Substitutions in a minibinder against an Lrp family transcriptional regulator

Target, an Lrp family DNA-binding regulator from Pseudomonadota (possibly one domain of it): MAESDRKLNLDPTDLRVLELLQNNASLSNQDLAAAAHTSPATCLRRVKRLVEAGVIERRVAILSPEKLGAGLTVLAEITLDRQGAEHLAAFEARAVAEPAVQQCYRVSPGPDFMLVMQAPDMAGYHALVQRLFTQDANVRNVKAFFNVHRAKFEPRIALPVIA

Starting design, a helical minibinder of 64 residues: SRHKHQFIDSTVEFAGAVLEYYPGDPEKVRRLLEDILGALDPEERRMFLERYRRKVAEQERARQ

Folding the sequences together gives this model.
């Protein structure tokens, strides 16, 4: 198939751009270019290419649940009775379809899934539990962990050493 | 059902943890308790309050 699907080559300037954007994606292209030691025109092309290649998946604002005064963050371990591939895929599809499910991971060893859920209030969470877990006969166990305090939230990825 | 008891026990533990983690902010646990109770039917509320009172008593004994 296409050779472009095998590997993405990132040069040192690409890595500097990615690092700067991980820290502050609100930088103007001019400020980003200056900090990455490249021209504004080249910087723009590099960012566009990184987005098109999927290296930059999205650029979003990170909101403060505490300052918004609402919401529950719940982490959950999910164990199914039947764990064949079709059963895992079926639960996964249902979890991914729920807007309140912020993150869904198939994990090993231990439970089958780790979920991060964001509900507007306890009534919303209770209803989600009914829909996603209680009404699913294949859900054997749900171990829920309510977030008491979010001490750190930094979705950074360590980048290769820049030469 | 068993899921009902698990939900109640989890929310009791959560309320207890908020009380311990925010001892200087009694409004925080009060708002959480109102949120929990508002989500429960009358039988579930009774079960929650009974278990929450026990949880608080356990925490107080551990603190002296």

The site on the target combines a helical stretch, including Met122, Ala123, Tyr125 and His126, with strand residues such as Leu72, Lys143 and Phe146 and neighbouring loop residues such as Asp121 and Val148. The starting design lays its first helix across this surface and brings its second against Met122. Residues numbered above 64 always belong to the target.

All structures and outcomes here are computed predictions, not laboratory measurements. Each mutant is made from, and compared with, the best design so far, called the template.

1. Asp35 to Asn and Ala39 to Arg. In the binder's second helix, Asp35 lies against the target's Asp121 and Met122 and hydrogen bonds to the Met122 backbone, while Ala39 rests on Met122 and Ala123. The mutant is predicted to bind far worse, and no reliable complex emerges. Arginine may be too large for alanine's place, or asparagine a poor stand-in for aspartate; the pair cannot tell us which.

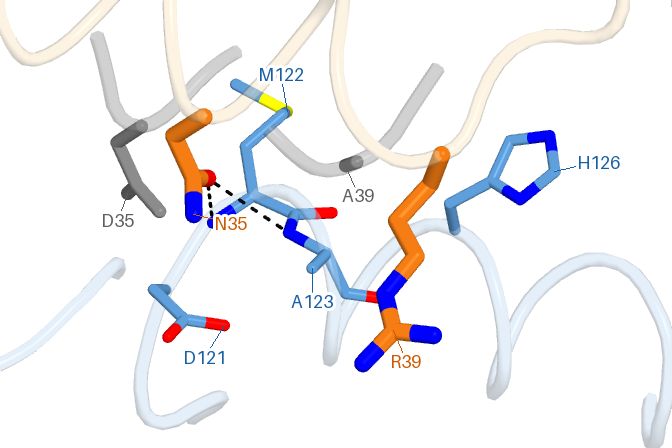
Asp35 to Asn and Ala39 to Arg near Asp121, Met122, Ala123 and His126, with old side chains gray, new ones orange and target residues blue. Only one of the repeated predictions is pictured each time, with dashes for its possible hydrogen bonds; the text counts only contacts that most of the models share.

2. Phe7 to Met. This first-helix ring covers the target's Met122, Tyr125 and His126. Predicted binding is essentially unchanged, so the template stays. Methionine keeps Tyr125 and His126 and trades Met122 for Val129, suggesting that a flexible hydrophobic chain can serve here about as well as a ring.

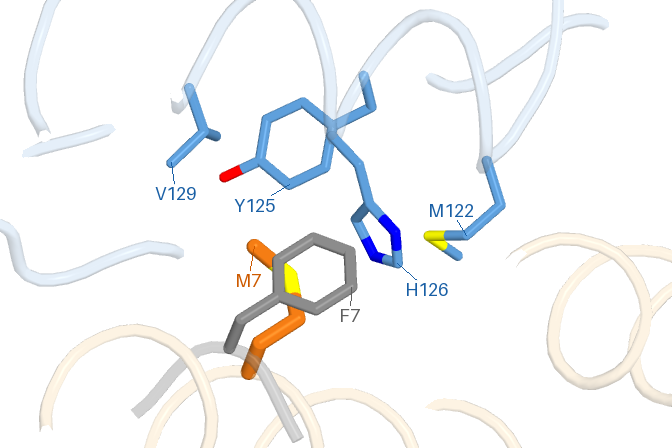
Phe7 to Met, with Met122, Tyr125, His126 and Val129 of the target.

3. Ile36 to Trp and Ala39 to Phe. Both binder residues touch Met122, and Ala39 also meets Ala123. A much weaker binder is expected, with no dependable placement on the target. The two aromatic rings probably add more bulk than fits beside Met122, though either could be responsible.

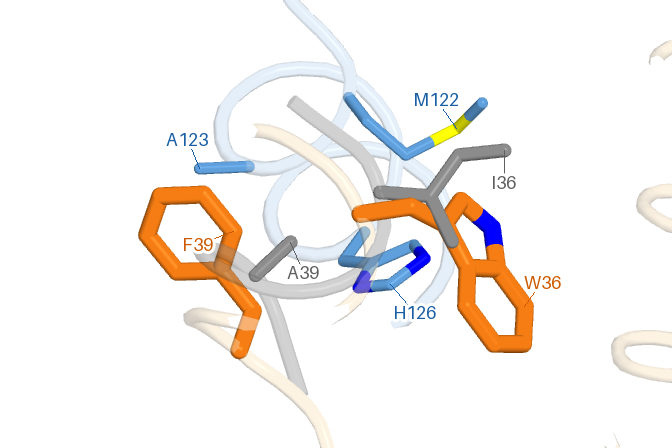
Ile36 to Trp and Ala39 to Phe beside Met122, Ala123 and His126.

4. Thr11 to Phe. The threonine, in the first helix, sits against the target's Met122 and Phe146. This mutant is predicted to bind worse, and its position on the target is uncertain. Although both neighbours are hydrophobic, the space between them may be too tight for a ring.

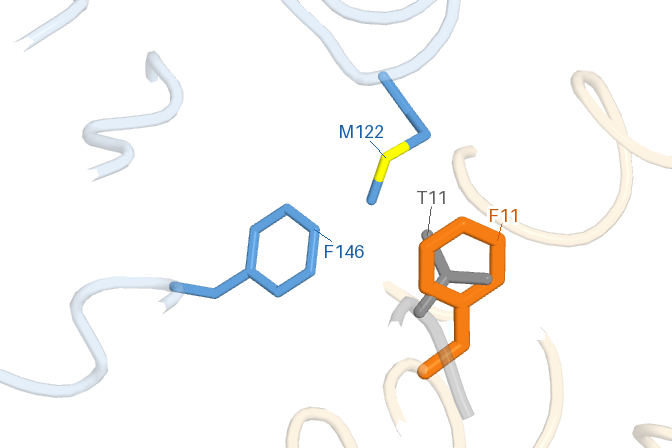
Thr11 to Phe, shown with Met122 and Phe146.

5. Phe14 to Thr. One turn further along, Phe14 nestles among the target's Leu72, Met122, Phe146 and Val148. Predicted binding becomes far worse, and the complex is no longer modelled with confidence. A small, partly polar side chain presumably leaves much of this hydrophobic patch uncovered.

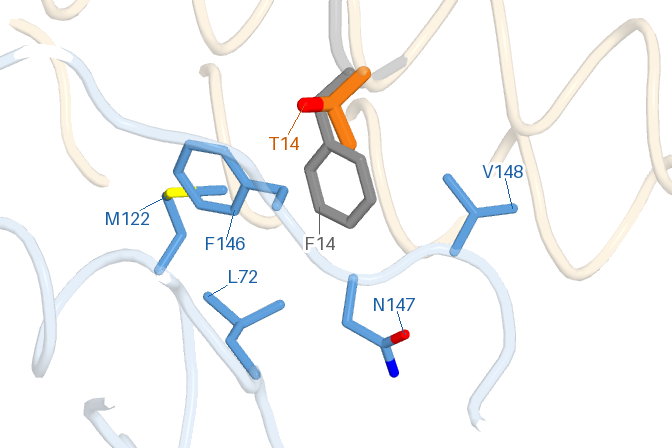
Phe14 to Thr at the target's Leu72, Met122, Phe146 and Val148.

6. Ser10 to Asp. The first-helix serine only grazes the target's Phe146. The mutant is expected to be a stronger binder and becomes the template. Asp10 forms a salt bridge with Lys143 and lies against Ala144, hydrogen bonding to its backbone. Elsewhere, the binder's His3 gains contact and a backbone hydrogen bond with Val139, and Phe7 reaches Val129. The carboxylate probably helps by pairing with both a positive charge and an available backbone group on the strand.

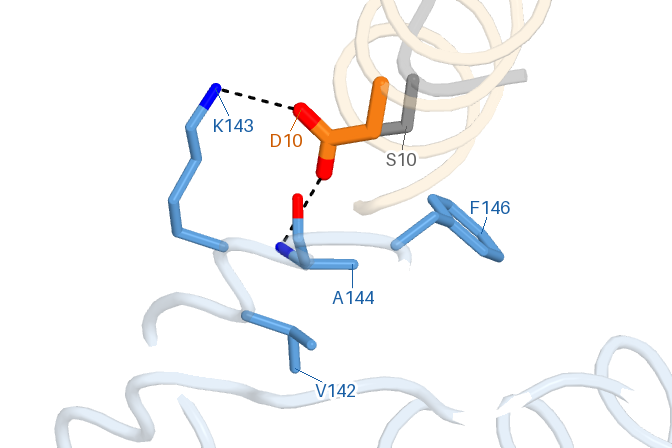
Ser10 to Asp alongside Val142, Lys143, Ala144 and Phe146.

7. Thr11 to Met and Ala39 to Ser. Thr11 touches Met122 and Phe146; Ala39 touches Met122 and Ala123, and in this template its backbone hydrogen bonds to His126. Together the substitutions are predicted to bind worse. Both new side chains keep their hydrophobic neighbours, but the His126 bond is absent, His3 leaves Val139, and Asp10 no longer presses on Ala144. The binder may sit slightly differently, though neither substitution can be singled out.

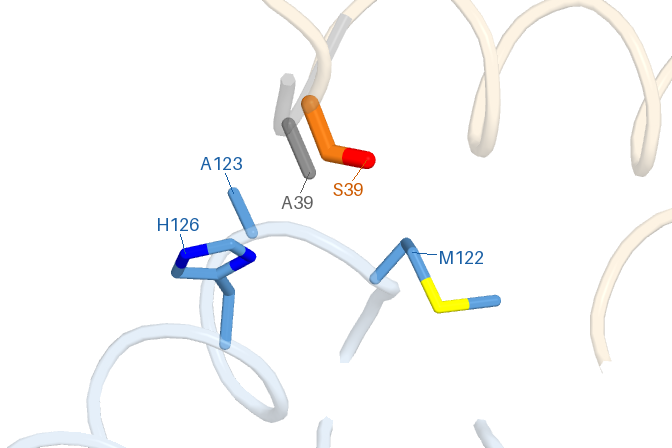
Ala39 to Ser, with Met122, Ala123 and His126 drawn.

8. Phe14 to Leu and Glu44 to Asp. Phe14 occupies the patch around Leu72 and Phe146, whereas Glu44, in the third helix, just brushes His126. The pair is expected to make a much weaker binder and gives no trustworthy complex. Given the threonine result, losing the ring is the likelier cause, but the shorter acid at 44 may contribute.

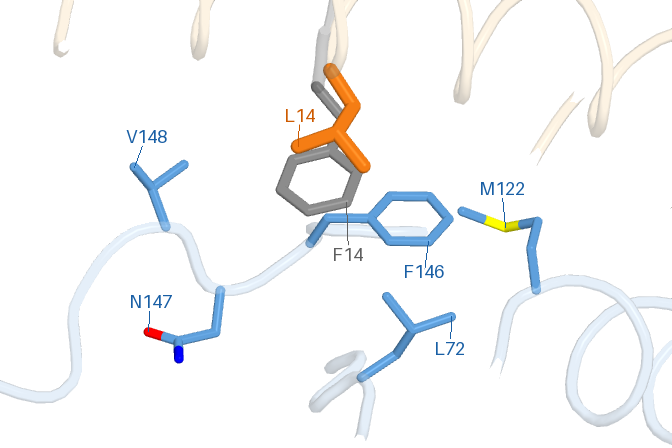
Phe14 to Leu among Leu72, Met122, Phe146 and Val148.

9. Thr11 to Ile. The threonine still lies against Met122 and Phe146. This mutant is predicted to bind better and is carried forward, along with Asp10. Ile11 has the same partners, while Glu44 now contacts and hydrogen bonds to His126 and the Ala39 backbone bond to that histidine disappears. Isoleucine keeps threonine's branched shape but replaces the hydroxyl with hydrocarbon, which plausibly suits a snug hydrophobic space better than a ring or a longer chain does.

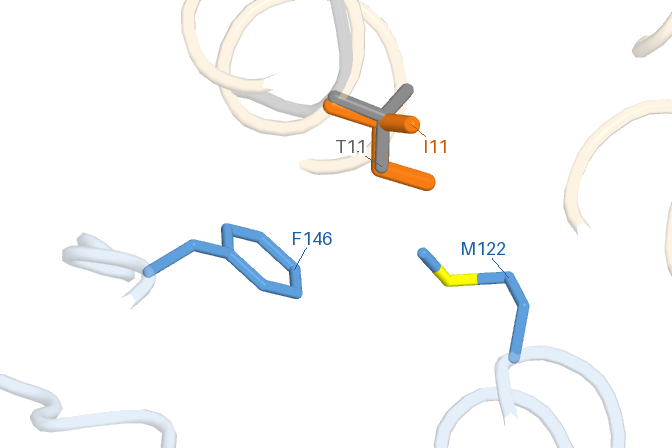
Thr11 to Ile next to Met122 and Phe146.

10. Ala57 to Arg. This third-helix alanine has no lasting contact with the target. The mutant is expected to bind about as well as the template, which is retained. Arginine finds no steady partner either, as might be anticipated away from the interface.

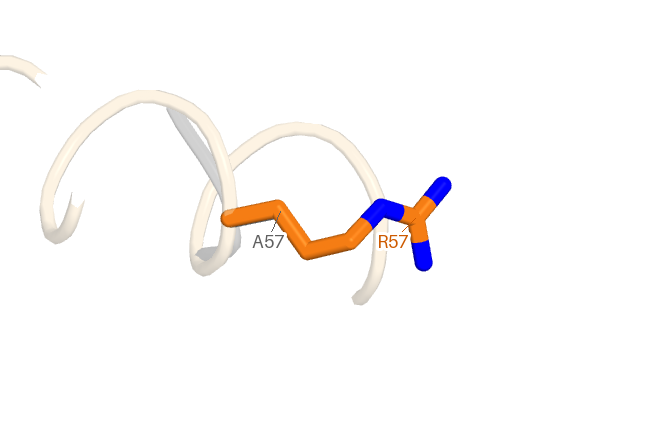
Ala57 to Arg, with no target residue close enough to be drawn.

11. Lys4 to Thr and Tyr21 to Gln. Lys4, early in the first helix, makes no persistent target contact, and Tyr21, at its far end, leans on Val148. A stronger binder is predicted, and both substitutions enter the template. Thr4 remains out of steady contact, Gln21 only skims Val148, and Phe14 loses touch with Met122. These contacts do not explain the gain, and neither substitution can take the credit alone.

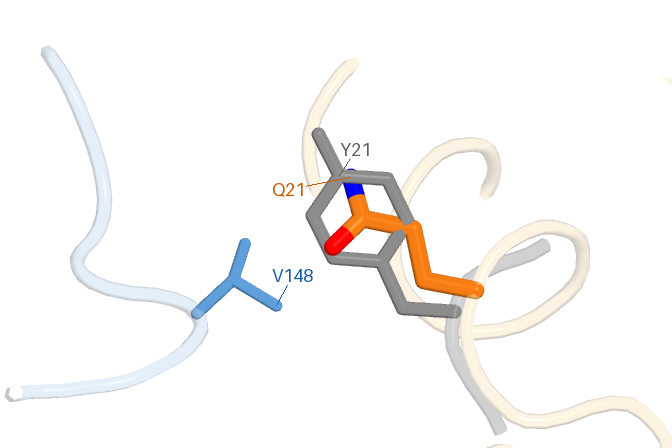
Tyr21 to Gln near the target's Val148.

12. Gln6 to Asp. The first-helix glutamine lightly touches the target's Asn141, Val142 and Lys143. The mutant is predicted to bind far worse. Asp6 still grazes Asn141 and Val142 but makes no contact with Lys143. Meanwhile the binder's Arg2 loses the salt bridge to Asp81 and the hydrogen bonds to the Ala137 and Val139 backbones that it makes in the template. An acid one turn from Arg2 may draw it away from the target, or be repelled by Asp81.

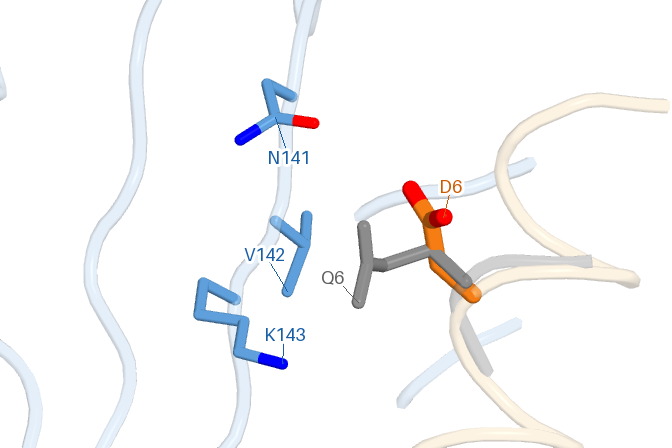
Gln6 to Asp beside Asn141, Val142 and Lys143.

13. Asp35 to Ala. Asp35 hydrogen bonds to the Met122 backbone while sitting close to the like charge of Asp121. The result is expected to be a weaker binder. Alanine makes only faint contact with Met122, and Ile11 loses that residue as Phe14 regains it. The hydrogen bond and close fit appear to be worth more than relief from any repulsion.

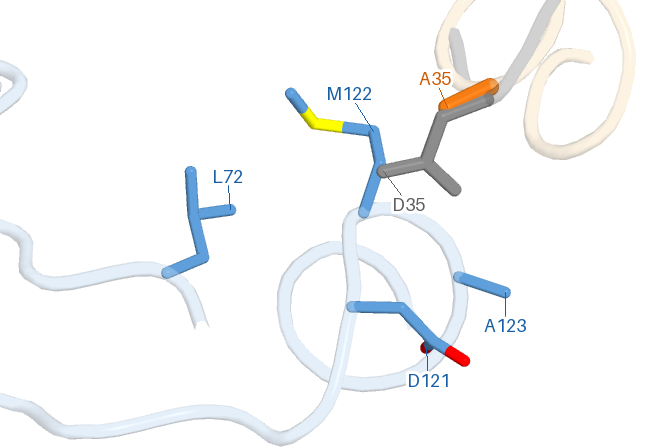
Asp35 to Ala, with Leu72, Asp121, Met122 and Ala123.

14. Ile36 to Met. In the second helix, the isoleucine rests on Met122. Worse binding is predicted. Met36 touches the same residue, but Arg2 loses its links to Asp81 and Ala137. The local contacts offer no clear explanation; a compact branched side chain may hold the binder in register better than a flexible one.

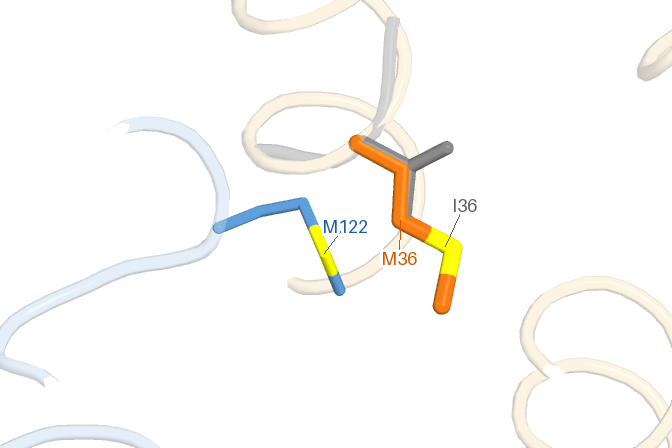
Ile36 to Met against the target's Met122.

15. Asp35 to Phe. The aspartate contacts Asp121 and Met122 and bonds to the latter's backbone. This mutant is expected to be a far weaker binder. The ring reaches Leu72 as well as Asp121 and Met122, but the hydrogen bond is gone, Ile36 comes off Met122, and Arg2 loses Asp81. Added hydrophobic contact seems not to repay the lost bond and the disturbed packing.

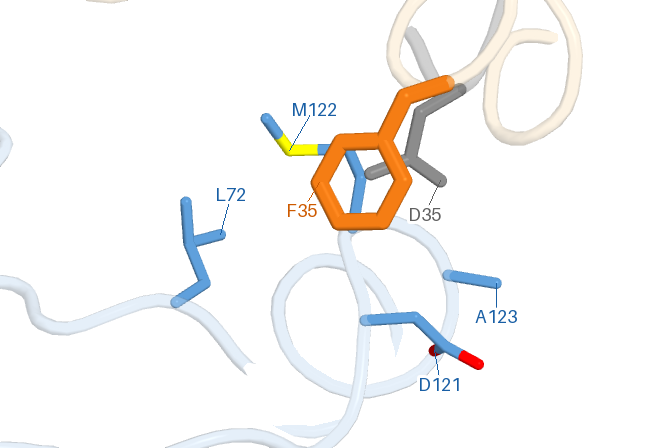
Asp35 to Phe, shown with Leu72, Asp121, Met122 and Ala123.

16. Asp35 to Leu. This replaces the same backbone-bonded aspartate with a nonpolar side chain of similar shape. The mutant is predicted to bind much worse. Leu35 hardly reaches Met122, and Arg2 loses its salt bridge, although His3 gains a hydrogen bond to the Arg140 backbone and Phe14 regains Met122. Like alanine and phenylalanine, leucine cannot hydrogen bond through its side chain, which is the likely common problem.

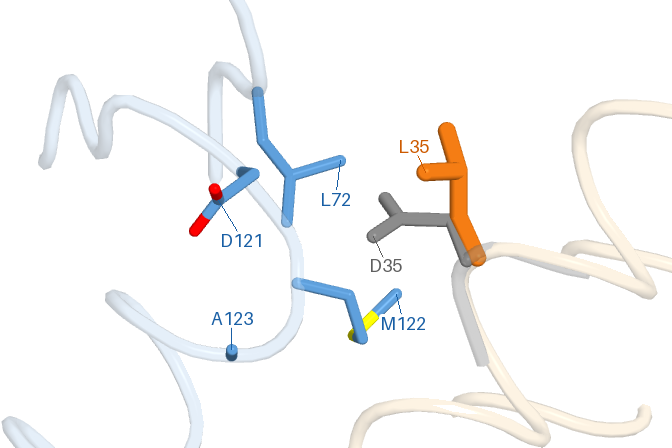
Asp35 to Leu near Leu72, Asp121, Met122 and Ala123.

The best design is mutant 11, which carries Lys4 to Thr, Ser10 to Asp, Thr11 to Ile and Tyr21 to Gln. It is predicted to bind far better than the starting design, and its interface is modelled with confidence.

Final design: SRHTHQFIDDIVEFAGAVLEQYPGDPEKVRRLLEDILGALDPEERRMFLERYRRKVAEQERARQ

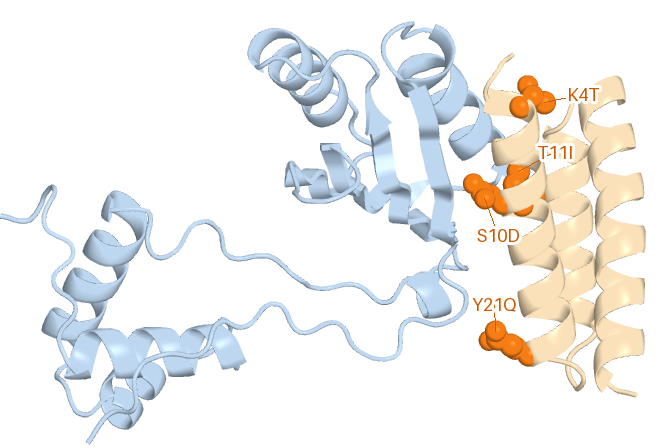
The whole final complex, with the target pale blue, the binder pale orange and side chains that differ from the start as orange spheres.

For this target, the predictions favor a hydrophobic core with well-placed polar contacts around it. The binder's first helix should offer a large aromatic at 14 for Leu72, Phe146 and Val148, a compact branched hydrophobe at 11 for Met122 and Phe146, and Phe or Met at 7 for Tyr125, His126 and Val129. On the second helix, Ile36 and a small Ala39 suit the surface around Met122, although 39 is only ever changed alongside another position.

The favored polar contacts are Asp10 with Lys143 and the Ala144 backbone, and Asp35 with the Met122 backbone, despite nearby Asp121. Arg2 against Asp81, His3 against Val139 and Glu44 against His126 also feature in the best model, though none is substituted on its own. Thr4 and Gln21 are favored as a pair, and position 57 accepts arginine without benefit. The predictions argue against shrinking Phe14, putting a ring at 11, crowding 36 and 39, placing aspartate at 6, or making 35 nonpolar.